The target is a cyclic phosphodiesterase-like protein from the Microgenomates group.

Target sequence: MKSSYGCWMHLSKKDNKLLSPIVKRLSRKYVNGDVFPPHISVSSYAQIELDEAISASIKCIEGMKKFEVEKDSIKYSNMWHKTLYIQIKDNPNLTMISNSLNKTFGRGESPYLLNPHISLLYKEGLSAKEKDRLAKKLKVSEKYLVTSIAAVTSENKNDPRDYGSWKVVFEKELKQ

Starting minibinder sequence: MSVIERFLANIDDPSSSAREQARAIRQKVSGDNIDNLTDDELDFLADQVSNNPRGASAAKRVRLFRAIKAARAARAR

Computed backbone of the complex, before any changes:
């Protein structure tokens, strides 16, 4: 069955213990309290079969060990998708994963353009002053361990921004 | 219409602040020259290029995105 699938990299349990409370606290204060797992998006979303999404996810990490990524800074923007986020430095493993996934998710003609980041908050209309205050106040790790790839879909087809409905439908750990 | 103009004319995020930023960038650019853009404007443009796979040909998207990333890297040090 075709649906809209995308791929995320997930982080270690240790990193999630630090980031997930931040996501929850920010959502409670500024949105509706719904949460999403901390992640780094590595593909566009595409209308494909579930088996295609799973096969691509397995293939792009074949033989790959868990690897560290590095924080660049905490940033914010006027875009909902990048309200407040941890900018991650370019990383050859992430680039390799994204390039492989583009063969399935990018439809070959217009690739996903990786700019790796970990979102902390999705909130339309939050002032630049408040986002700047948050960016300067929040304390996050300098390095993160990427441990698995996930295939994800939204259960709320009428509102893909309803991130409370985002559902991991497949996950596979990288090698030790 | 320039590649930059195409990405800014049809932004994925309809918020008034995003539209205002898009208008401000459109007023500053000449063709596809990004030299006059601030770091925040470059980051915004990169996001528009990344979020809109239909804004230009794949080759033009990739070139613009890489140019923005290179400009940001050069300004960081």

All structures and changes in binding described here are computed, not measured.

Once Q21R/D47E is introduced, the predicted interaction weakens sharply, and the mutant cannot be placed reliably on the target. Binder Q21, in helix 2, has no lasting contact, whereas D47, in helix 3, forms a salt bridge with target K82. Glutamate keeps the charge but may reach too far, although Q21R could also be responsible.

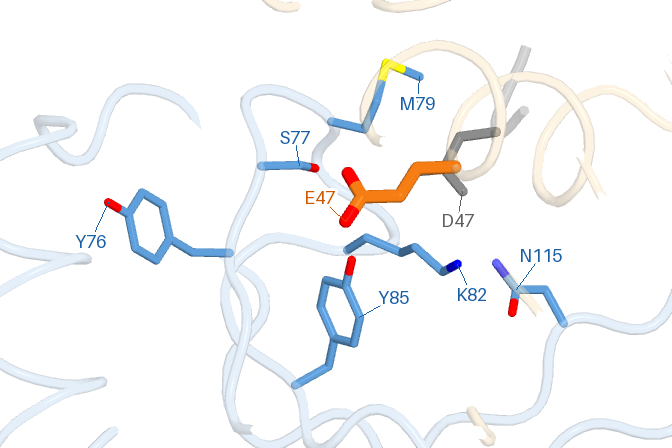
D47E overlaid on the parent's pose near target M79, K82 and N115, with the old side chain gray, the new one orange and target residues blue. These views use one predicted model apiece and draw its polar contacts as dashes; the discussion ignores those that don't recur across predictions.

Should P14F/R72Q be made, recognition of the target is expected to deteriorate, leaving the binding mode uncertain. Neither loop residue P14 nor helix 4 residue R72 of the binder steadily engages the target, so contacts do not explain the loss. Removing proline may loosen the loop.

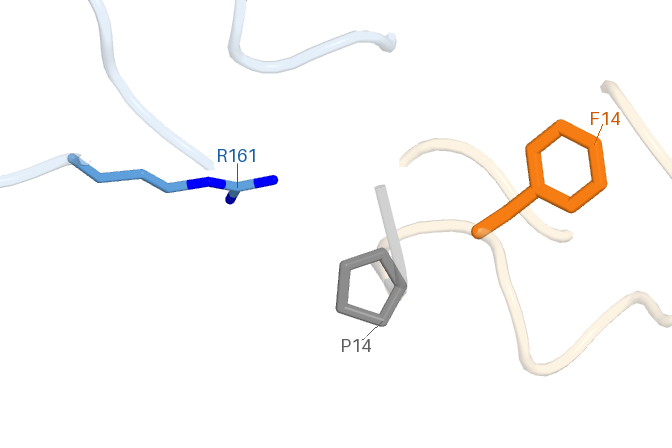
P14F overlaid on the parent's pose, with target R161.

With D43L/F44I/A58K, the binder is predicted to hold the target far less firmly, in no dependable orientation. In binder helix 3, D43 grazes target K75 and F44 makes no regular contact; in helix 4, A58 rests against target S110. Lysine may crowd that spot, and leucine removes an acid near K75, but the effects cannot be separated.

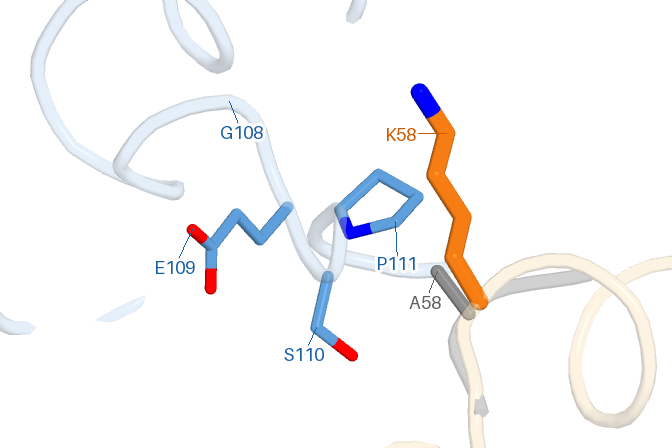
A58K overlaid on the parent's pose beside target E109, S110 and P111.

Mutant S50I/K69L is modelled as a severely compromised binder with no well-defined placement. Binder S50, in helix 3, hydrogen-bonds to the backbone of target L113, while K69, in helix 4, pairs with target D90 and hydrogen-bonds to N115. Neither hydrocarbon side chain can make these polar interactions.

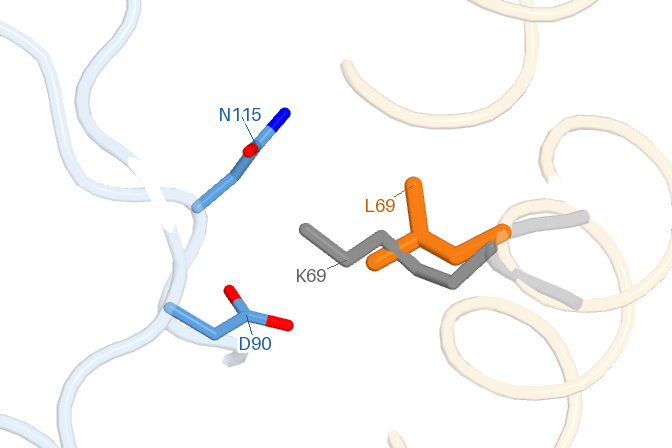
K69L overlaid on the parent's pose, with target D90 and N115.

Once D12A/S50A is introduced, the computed interaction strengthens, and this mutant becomes the parent. Binder loop position 12, previously disengaged, now brushes target M79, and neighboring D13 gains a salt bridge with target R161. Binder A50 only skims target L113, so the serine's hydrogen bond appears dispensable. Either change could underlie the gain.

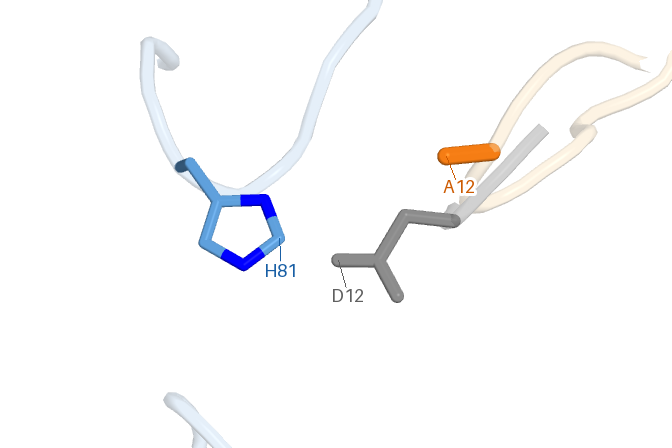
D12A, with target H81.

Should D13Y/S17N/V62L be made, predicted recognition deteriorates greatly, and no trustworthy complex emerges. Binder D13 pairs with target R161 and hydrogen-bonds to the W80 backbone, albeit near the like-charged E124. Binder S17, in helix 2, lies against target N78, and V62, in helix 4, against P111. Tyrosine forfeits the charge pair, and any of the larger side chains might disturb the fit.

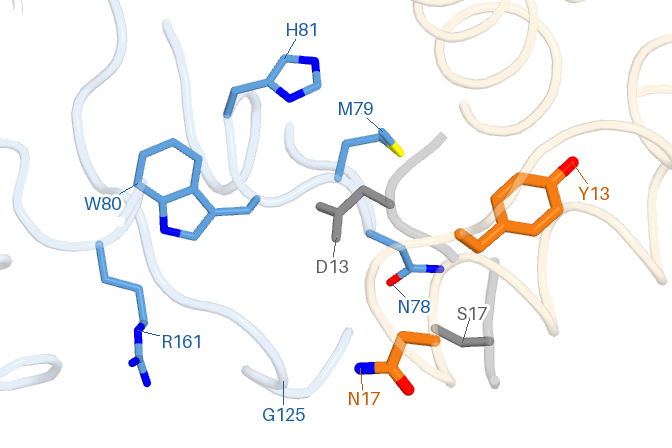
D13Y and S17N, with target N78, W80 and R161.

With I34V/E41Q, the binder is expected to hold the target more firmly, and both changes are kept. Neither loop position 34 nor helix 3 position 41 engages the target before or after, so the effect is presumably indirect. Binder D40 gains a salt bridge with target K75, while binder S15 and D47 gain hydrogen bonds to target N78 and N115, respectively. Binder D13 releases target W80 and R161, and binder Q21 loses a hydrogen bond to target N78, suggesting that these links are expendable.

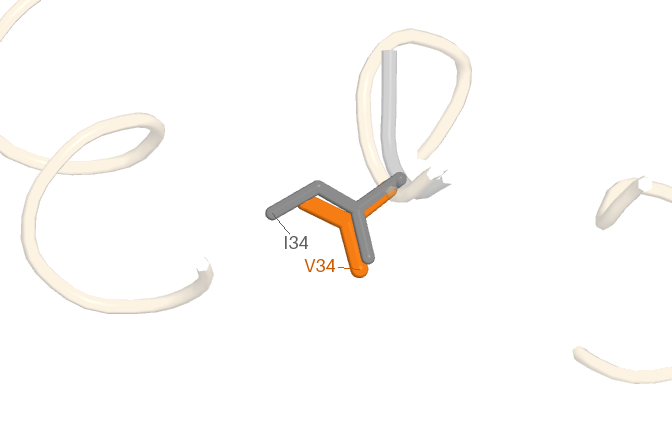
I34V, with the old binder overlaid on the new pose and no target residue close enough to draw.

Mutant S17Q/A50I is predicted to be a poorer binder than the parent. Binder position 17 trades a faint contact with target N78 for one with A128. Binder A50 lightly touches target L113 and N115, whereas isoleucine presses against N115. Binder D47 and F65 lose their contacts with that residue, and K69 no longer rests against target D90. Isoleucine may obstruct its neighbors, consistent with the S50I/K69L result, though it is never tested alone.

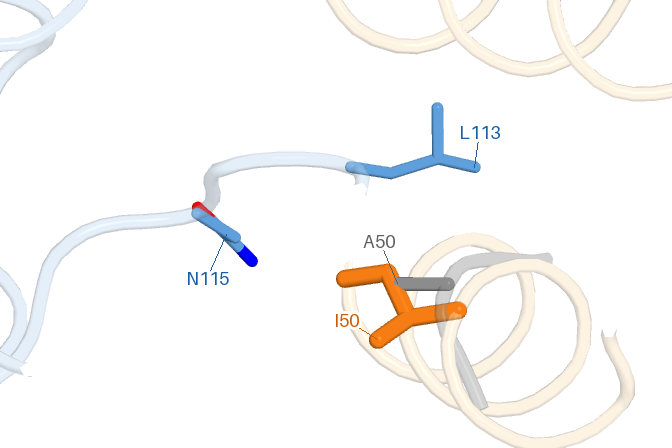
A50I beside target L113 and N115.

Once P53K/K69R is introduced, the modelled interaction weakens greatly, and the binder's placement becomes unreliable. Binder loop residue P53 only grazes target S110, while K69 lies against target D90, forms a salt bridge with it and hydrogen-bonds to N115. Arginine preserves the charge, but its broader tip may fit poorly; losing the proline is another possible cause.

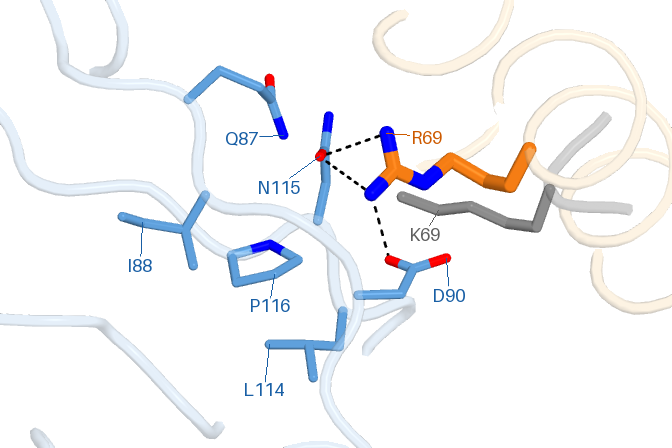
K69R, with target Q87, D90 and N115.

Should F7Y/A46I/A59E be made, recognition is expected to deteriorate steeply, with no convincing bound arrangement. Binder F7, in helix 1, and A59, in helix 4, lack persistent contacts, while A46, in helix 3, just reaches target N115. A branched side chain may again crowd N115, although the other changes could disturb the binder's fold.

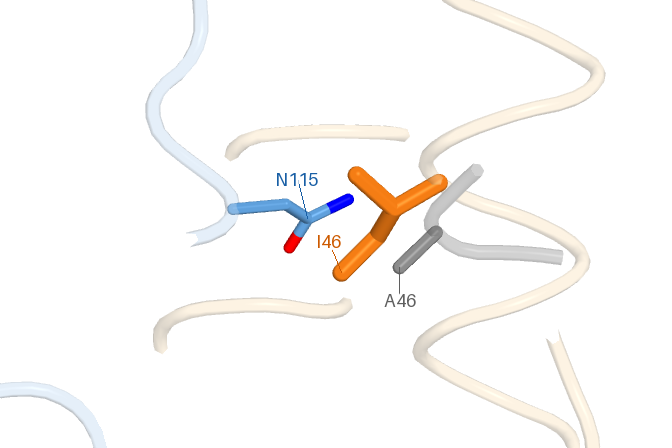
A46I overlaid on the parent's pose near target N115.

With S15Q/P53N, the binder is computed to hold the target less firmly. In the binder's loops, glutamine at 15 retains the hydrogen bond to target N78 but not the close packing, and asparagine at 53 skims target S110 as proline did. Binder D13 gains a hydrogen bond to target N78 and binder A58 meets target E109. These gains apparently fail to offset the loss of binder D40's bridge to target K75 and of D13 and D47 packing against target M79.

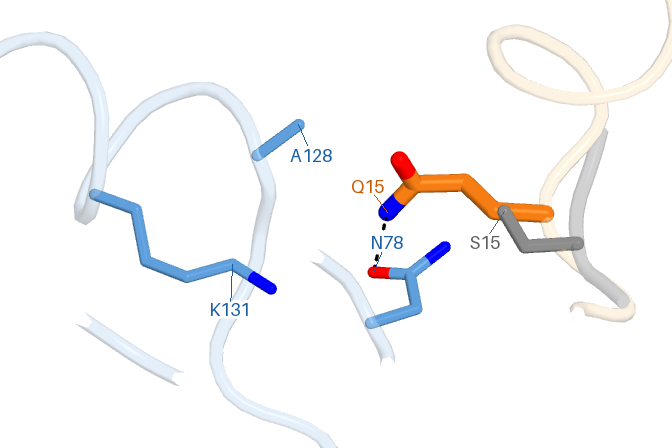
S15Q, with target N78, A128 and K131.

Mutant A12G/A18V is modelled as a much weaker binder. Binder A12 and helix 2 residue A18 lightly touch target M79 and N78, respectively, and neither replacement keeps its contact. Binder D47 settles against target K82 but loses its hydrogen bond to N115, and both D13 and D47 leave target M79. Glycine may loosen the loop, or valine may displace it.

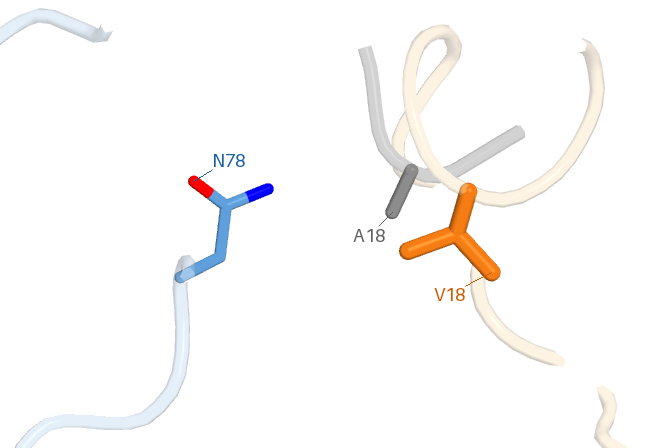
A18V near target N78.

Once Q21L/F44W/G55L is introduced, the predicted interaction weakens markedly. None of these binder positions, in helix 2, helix 3 and a loop, steadily contacts the target in either design. Nevertheless, the binder shifts, separating its D13 from target M79 and breaking the hydrogen bond between its S15 and target N78. Altered internal packing or loop shape may be responsible.

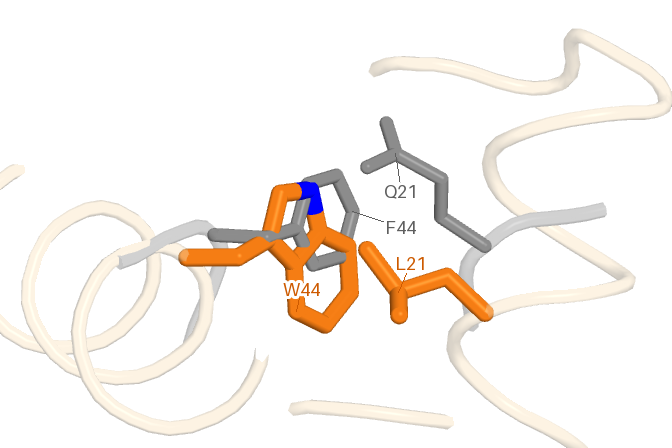
F44W and Q21L, with no target residue close enough to draw.

Should T38S/D39I/R75K be made, recognition is expected to improve, and this mutant becomes the parent. Binder positions 38, in a loop, 39, in helix 3, and 75, in helix 4, have no sustained contact before or after. Binder D47 now nestles against target K82, perhaps through a subtle adjustment of helix 3, but contacts do not identify which change helps.

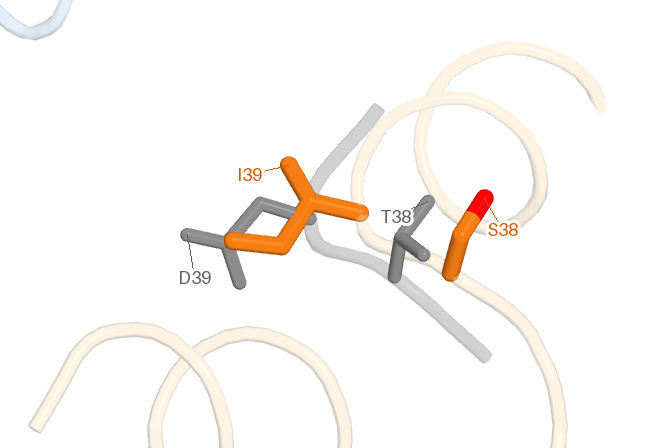
T38S and D39I, with no target residue close enough to draw.

With S17R/D43Q, the binder is predicted to hold the target much less firmly. Binder position 17, disengaged in the parent, now grazes target Y76. Binder D43 lies against target K75 in a salt bridge, whereas neutral glutamine only brushes K75, Q87 and N115. Binder D40 also loses its bridge to K75, and D47 its packing against target M79 and K82, while A58 gains contact with target E109. Together with the earlier D43L mutant, this suggests that the acid helps seat helix 3, though neither mutant isolates it.

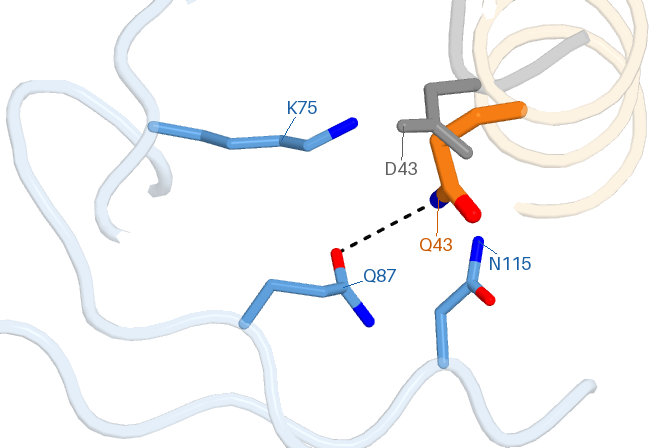
D43Q, with target K75, Q87 and N115.

Mutant D40G/R61L/V62A is computed to be a greatly compromised binder whose position cannot be established. Glycine removes binder D40's salt bridge with target K75. Binder R61, in helix 4, hydrogen-bonds to target S110 and the P111 backbone and lies along L113; leucine cannot supply those bonds. Alanine at binder position 62 offers less surface to target P111. All three changes plausibly contribute.

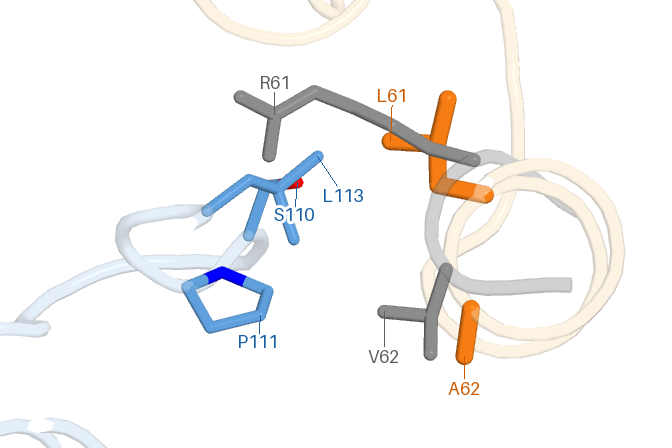
R61L and V62A overlaid on the parent's pose, with target S110, P111 and L113.

The best design combines D12A/I34V/T38S/D39I/E41Q/S50A/R75K. It is predicted to bind far better than the starting design, with a confidently modelled interface.

Final sequence: MSVIERFLANIADPSSSAREQARAIRQKVSGDNVDNLSIDQLDFLADQVANNPRGASAAKRVRLFRAIKAARAAKAR

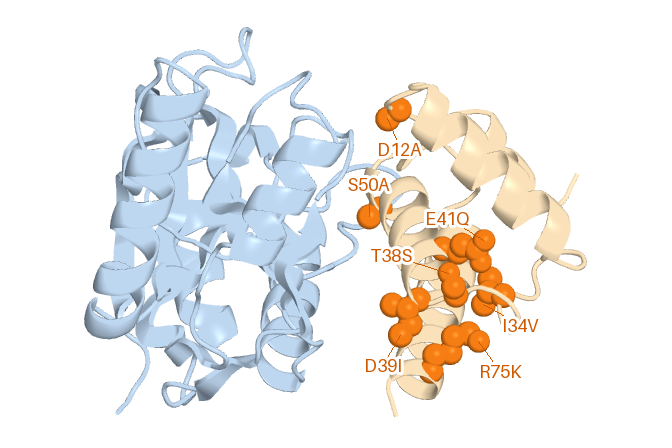
The final complex, with the target pale blue, the binder pale orange and side chains that differ from the start as orange spheres.

The predictions favor a binder that engages this target through helices 3 and 4. Helix 3 needs acids: D40 and D43 for target K75, and D47 for target K82, N115 and M79. Polar N51 of the binder adds packing against target M79 and a hydrogen bond to H81. On helix 4, small A58 suits target S110, R61 donates hydrogen bonds to target S110 and the P111 backbone, and hydrophobic V62 and F65 cover target P111, L113 and L114. Binder K69 supplies a positive charge for target D90 and a hydrogen bond to N115, while binder R72 pairs with target D72 despite the nearby positive charge of target K75.

The predictions disfavor bulk at binder positions 46 and 50, near target N115, and removal of the interface charges. Even the charge-preserving D47E and K69R occur in much poorer mutants. Because every mutant combines changes, these preferences remain inferences. The favored changes lie at the margin of the interface or away from it, leaving its charged and hydrophobic anchors in place.